# Editing a minibinder against a THAP4-like beta-barrel protein

The target was a bacterial THAP4-like heme-binding beta-barrel domain-containing protein.

Target sequence: MVTPLQPKEFFTGIWKGEGELSPHPLLRWVVPKERIRFLSQPIWLSDVVWVAKERLEFSSGDVILRTMFVEIVGTDRLHVTADDMPLGADIILHEKGFRFTPYYIWPCYRGRRWRLKCIDESLIDENGAIHDTIKMFFFGFPVATMALTVARI

Starting binder: MSLKEIVKESWKDLIDIMDNSDEFDDDDEEKNYELAKKFLVFILSLKFGNKKKIEKIIDEIKNS

Predicted starting complex, target first:
């Protein structure tokens, strides 16, 4: 049995990170490569539920604000909802980090609402930093990869 | 580069990806091509506008 991280001990405090959004070559005419700054603060509402307000700042000057609600639903499983994640997702904890079940987000970009399928996995390094990779698909075609390194400050 | 050239290059790339991917049902080629068309029209119209012109160019490529 895998005994992954302890969520209430791990997902607390203020998390800051940096990374990149790298468009797939199919989108080279439309979407630039961007640098990202990330900020999040999980706040526990109970022993099993927390809310995390996230801020993603893109080098273009665009900012995305997101509120995520997370509930512990099993020994190694969390359930997540967010304002841009209407179907929710589960997070599966494992020995090296955690992965999401495939999920959908509906970001607004260039005045248009996108419906993206996301494949999302985070690996936790020896210092407790999170290395998150999110592959995004639209109509089954790859459109971008977001890669973030996030650490507690 | 003209819009026609951008659409032609992008369509070729998109079809190559689709043909080499596990994500698309090989049994329904017409559905796959309609998905590819919807995708490309959506993506390129974000920068170049005119969806009907982009659709027309794709249709011309498919018919040639």
């Amino acid at each position: 049995m895998v005994t992954p991280l302890q969520p209430k001990e791990f997902f607390t405090g203020i998390w800051k990170g940096e990374g990149e959004l790298s468009p797939h070559p199919l989108l080279r005419w439309v979407v630039p490569k961007e640098r990202i700054r990330f900020l999040s603060q999980p706040i526990w509402l109970s022993d099993v539920v927390w809310v995390a307000k996230e801020r993603l700042e893109f080098s273009s000057g665009d900012v995305i604000l997101r509120t995520m609600f997370v509930e512990i639903v099993g020994t190694d499983r969390l359930h997540v909802t967010a304002d841009d994640m209407p179907l929710g997702a589960d997070i599966i904890l494992h020995e090296k980090g955690f992965r999401f079940t495939p999920y959908y987000i509906w970001p607004c970009y260039r005045g248009r609402r996108w419906r993206l399928k996301c494949i999302d996995e985070s690996l936790i390094d020896e210092n407790g930093a999170i290395h998150d990779t999110i592959k995004m698909f639209f109509f089954g075609f790859p459109v971008a990869t977001m890669a973030l390194t996030v650490a507690r400050i | 580069m003209s819009l026609k050239e951008i659409v032609k290059e992008s369509w070729k790339d998109l079809i190559d990806i689709m043909d080499n991917s596990d994500e698309f049902d090989d049994d329904d080629e017409e559905k796959n091509y309609e998905l590819a068309k919807k995708f490309l029209v959506f993506i390129l119209s974000l920068k170049f506008g005119n969806k009907k012109k982009i659709e027309k160019i794709i249709d011309e490529i498919k018919n040639s």

All structures and effects on binding described here came from computation, not experiment.

## I43→L

In the starting design, the first template, I43 of helix 2 rested against target L27 and W114. In silico, the I43→L variant's affinity fell far below the template's. The variant could not be placed reliably on the target. Leucine is equally large and nonpolar, so its different branching probably mattered.

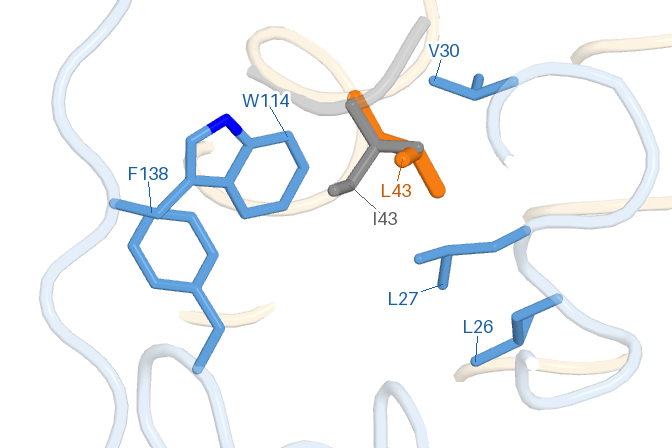
I43→L, with the old side chain in gray, the new one in orange and target L26, L27, V30, W114 and F138 in blue. Only one of the repeated predictions is pictured each time, with dashes for its possible hydrogen bonds; the text follows the consensus of the predictions, so the two can differ.

## F39→H

Binder F39, in helix 2, lay among target L26, F138, F139, F141 and V143. After F39→H, the binder was predicted to bind far more loosely. No dependable pose emerged; a smaller, polar ring presumably suited this hydrophobic cluster poorly.

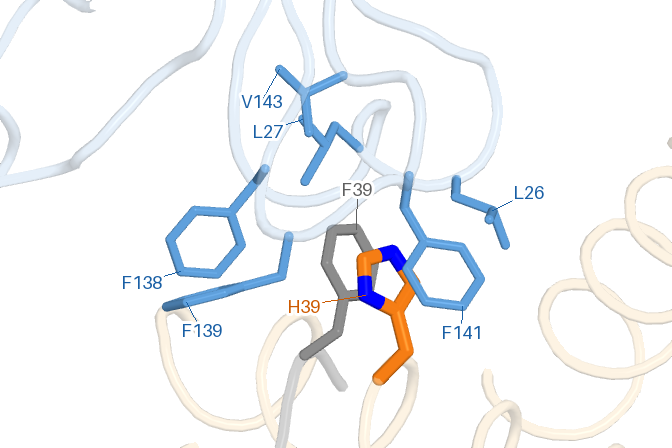
F39→H among target L26, L27, F138, F139, F141 and V143.

## E9→K

Binder E9, in helix 1, formed a salt bridge with target R28 and touched W29. Swapping in lysine left modelled binding about level with the template's. K9 made no lasting target contact, suggesting that this salt bridge was dispensable.

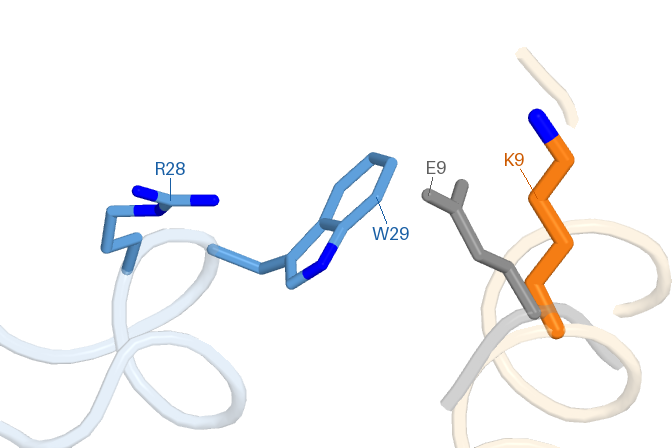
E9→K beside target R28 and W29.

## L14→V

Binder L14, in helix 1, touched target L26 and F141. L14→V probably improved binding, according to the prediction, and this variant became the template. V14 kept the same partners, so the contacts did not explain the gain.

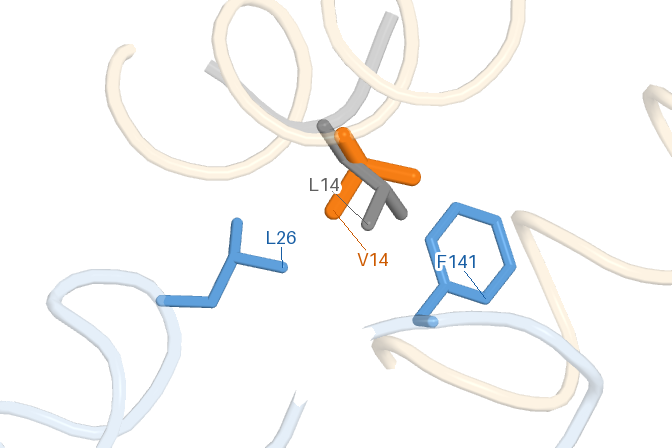
L14→V with target L26 and F141.

## M18→S

Binder M18, in helix 1, leaned on target F141. The M18→S variant's computed affinity declined sharply relative to the template. S18 had no stable partner, and binder F24 lost target G140. Reduced nonpolar cover around F141 apparently outweighed gains elsewhere, including a salt bridge from binder D22 to target K117.

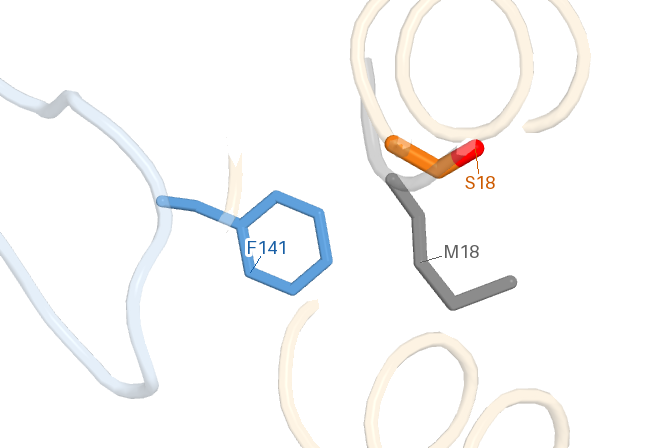
M18→S next to target F141.

## D13→M

Binder D13, in helix 1, paired with the charge of target R28. After D13→M, the binder was expected to bind much as before. M13 lay against target H24, P25 and L26, while binder S45 and K47 lost their hydrogen bonds to the target. New packing may have offset the lost polar contacts.

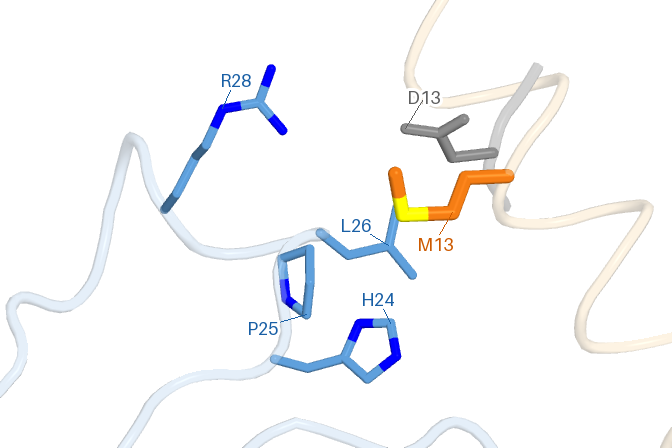
D13→M near target H24, P25, L26 and R28.

## I43→M

Binder I43 contacted target L27 and W114. With methionine swapped in, the design ended up a weaker predicted binder. M43 kept both partners and added target F138, but its flexible chain probably fitted less snugly than branched isoleucine.

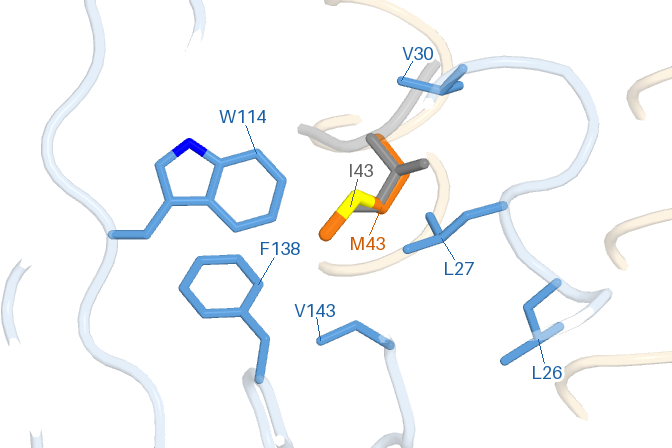
I43→M among target L26, L27, V30, W114, F138 and V143.

## F48→Y

Binder F48, in helix 2, rested on target W29. F48→Y made no appreciable difference to predicted binding. Y48 only grazed W29, which suggested that this contact contributed little.

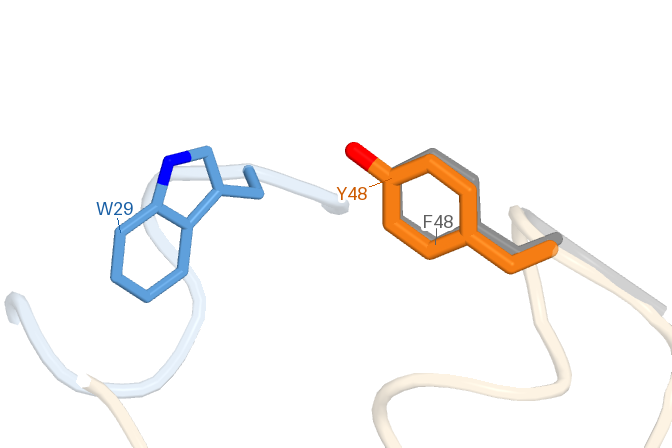
F48→Y beside target W29.

## D26→K

Binder D26 sat in a loop without a regular target partner. In silico, the D26→K variant's affinity was on par with the template's. K26 also stayed clear of the target, which probably explained why the charge reversal was tolerated.

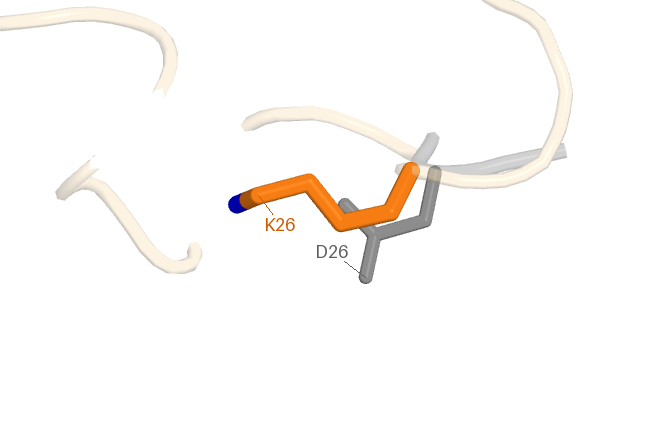
D26→K, with no target residue near enough to draw.

## L46→M

Binder L46, in helix 2, touched target V30, R112 and W114. After L46→M, modelled binding stayed about the same. M46 traded target V30 for R110, and binder F42 and S45 gained backbone hydrogen bonds to target R112. Either nonpolar chain seemed adequate here.

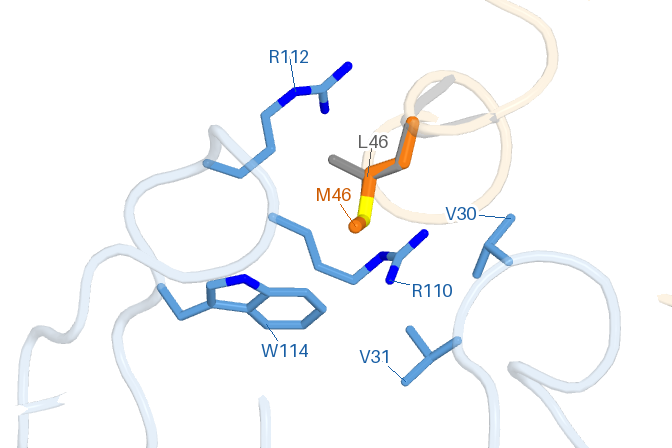
L46→M with target V30, V31, R110, R112 and W114.

## F24→N

Binder loop residue F24 covered target G140 and F141. Swapping in asparagine produced a far weaker binder in the prediction. Its position on the target was uncertain, but a small amide probably could not replace the ring's hydrophobic packing.

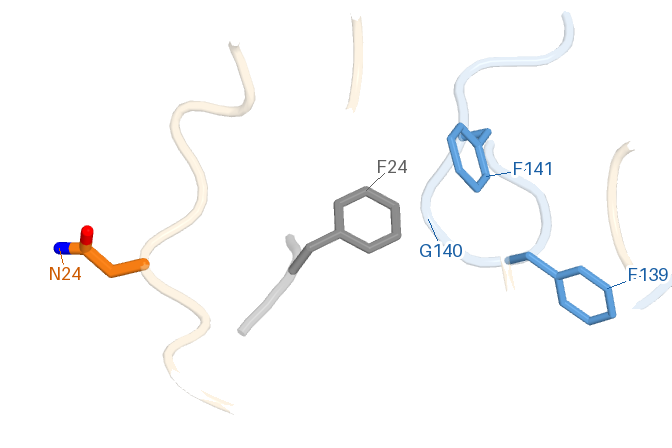
F24→N, laid onto the earlier design's pose, near target F139, G140 and F141.

## I17→N

Binder I17, in helix 1, met target L26 and P142. I17→N probably impaired binding, going by the computation. N17 retained only L26, and binder F24 lost target G140. New polar links from binder S21 and D22 to the target apparently failed to make up for the lost hydrophobic contact.

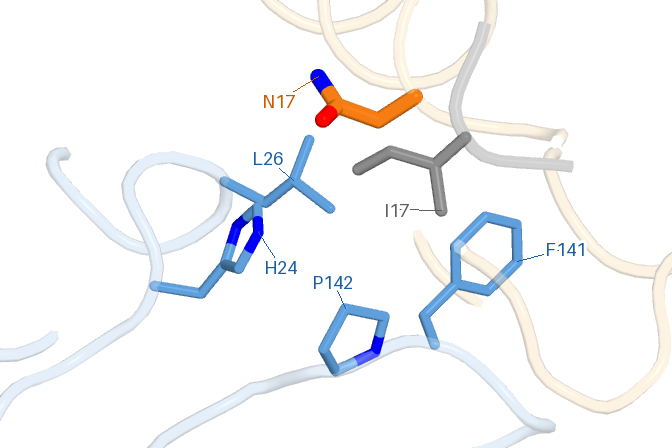
I17→N near target H24, L26, F141 and P142.

## F42→Y

Binder F42, in helix 2, lay against target R112, W114 and F138. The F42→Y variant's computed affinity roughly matched the template's. Y42 kept those partners and added hydrogen bonds with target R112 and the R113 backbone. These may only have repaid the cost of shedding water.

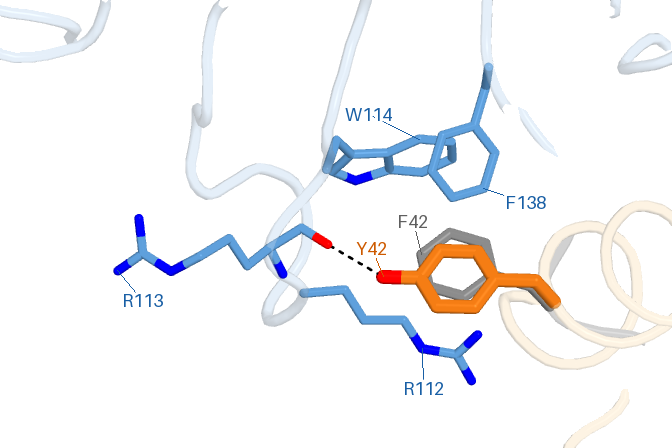
F42→Y with target R112, R113, W114 and F138.

## I43→L with V14 present

I43→L was repeated on the template carrying V14, where binder I43 still touched target L27 and W114. After the edit, the binder was predicted to bind much more loosely. L43 reached target L27 and V30 but lost W114. Since methionine had kept W114 and still fallen short, isoleucine's shape seemed to matter beyond that contact.

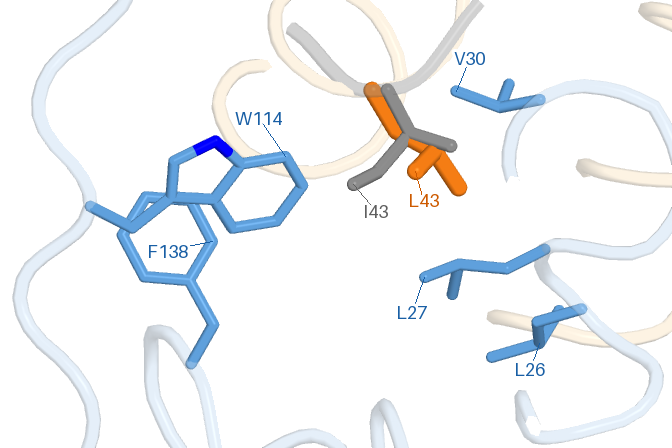
I43→L among target L26, L27, V30, W114 and F138.

## F39→Y

Binder F39 nestled among target L26, F138, F139, F141 and V143. With tyrosine swapped in, the design ended up a much weaker modelled binder. Y39 hydrogen-bonded to the target's P142 backbone but lost L26 and V143. As with histidine, polarity appeared unwelcome in this cluster.

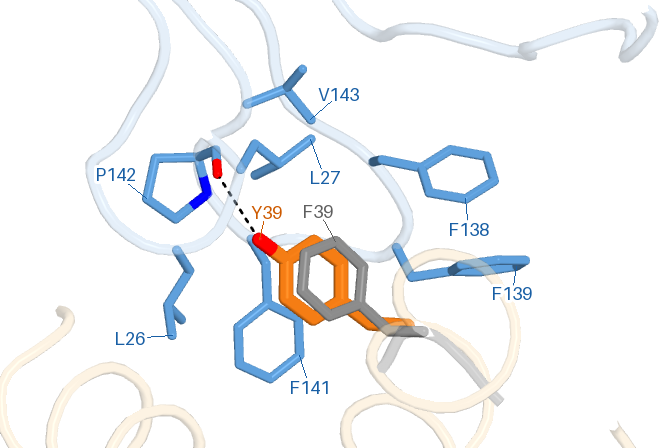
F39→Y with target L26, L27, F138, F139, F141, P142 and V143.

## M18→L

Binder M18 rested against target F141. M18→L was predicted to leave binding essentially unchanged. L18 preserved that contact, and binder I17 also reached F141. Set beside serine, this suggested that the position needed nonpolar bulk rather than methionine specifically.

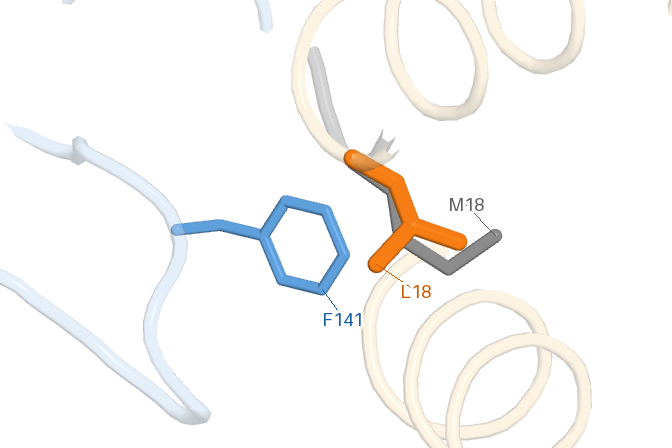
M18→L beside target F141.

## L35→I

Binder L35, in helix 2, only brushed target F139 and F141. In silico, the L35→I variant's affinity improved over the template's, and the edit was kept alongside V14. I35 remained just as peripheral, but binder I17 gained contact with target F141, so the benefit may have been indirect.

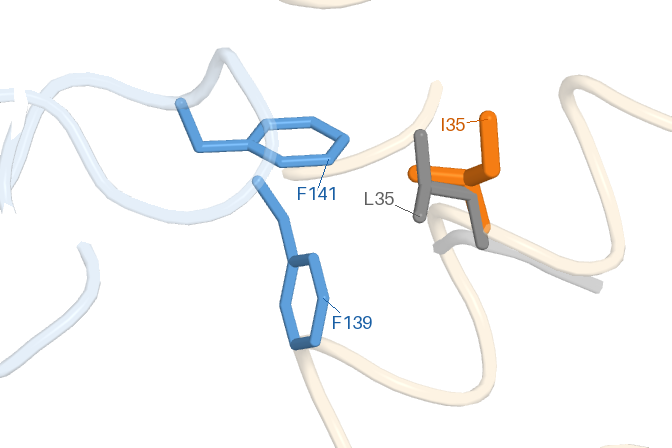
L35→I near target F139 and F141.

## I17→V

In the updated template, binder I17 touched target L26 and F141. After I17→V, the binder was expected to bind tighter, and the edit was kept. V17 held both partners and added target P142, while binder V14 regained a lapsed contact with target L26. Unlike asparagine, valine stayed nonpolar, and its smaller size may have let helix 1 settle closer.

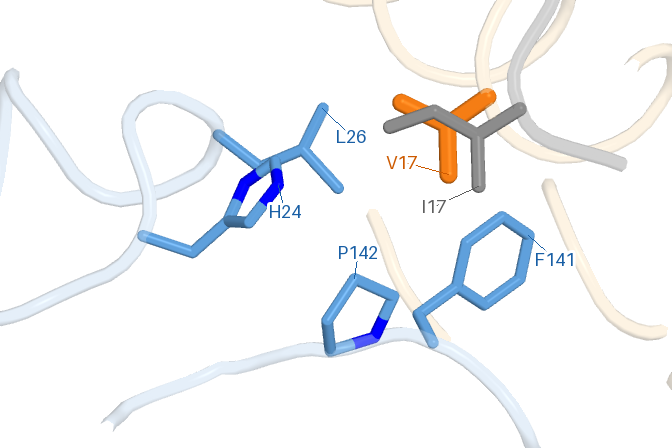
I17→V with target H24, L26, F141 and P142.

## L14→V, I17→V and L35→I together

The best design carried these three edits. It was predicted to bind far better than the start, with a confidently modelled interface.

Final binder: MSLKEIVKESWKDVIDVMDNSDEFDDDDEEKNYEIAKKFLVFILSLKFGNKKKIEKIIDEIKNS

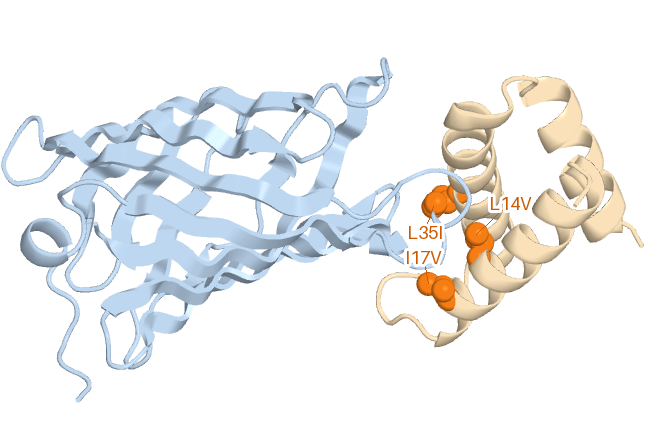
The final complex, with the target pale blue, the binder pale orange and the side chains from L14→V, I17→V and L35→I as orange spheres.

The predictions favored closely fitted hydrophobic side chains against the target's L26–V30 loop, W114 and F138–V143 stretch. On the binder, that meant phenylalanine at 24 and 39, isoleucine at 43, and methionine or leucine at 18. Beta-branched residues did best around target F141: valine at 14 and 17, and isoleucine at 35.

Binder position 42 accepted phenylalanine or tyrosine, and 46 leucine or methionine, while the edits at 9, 13, 26 and 48 mattered little. The predictions disfavored polar replacements at 17, 18, 24 and 39, even where new hydrogen bonds formed, as well as leucine or methionine at 43.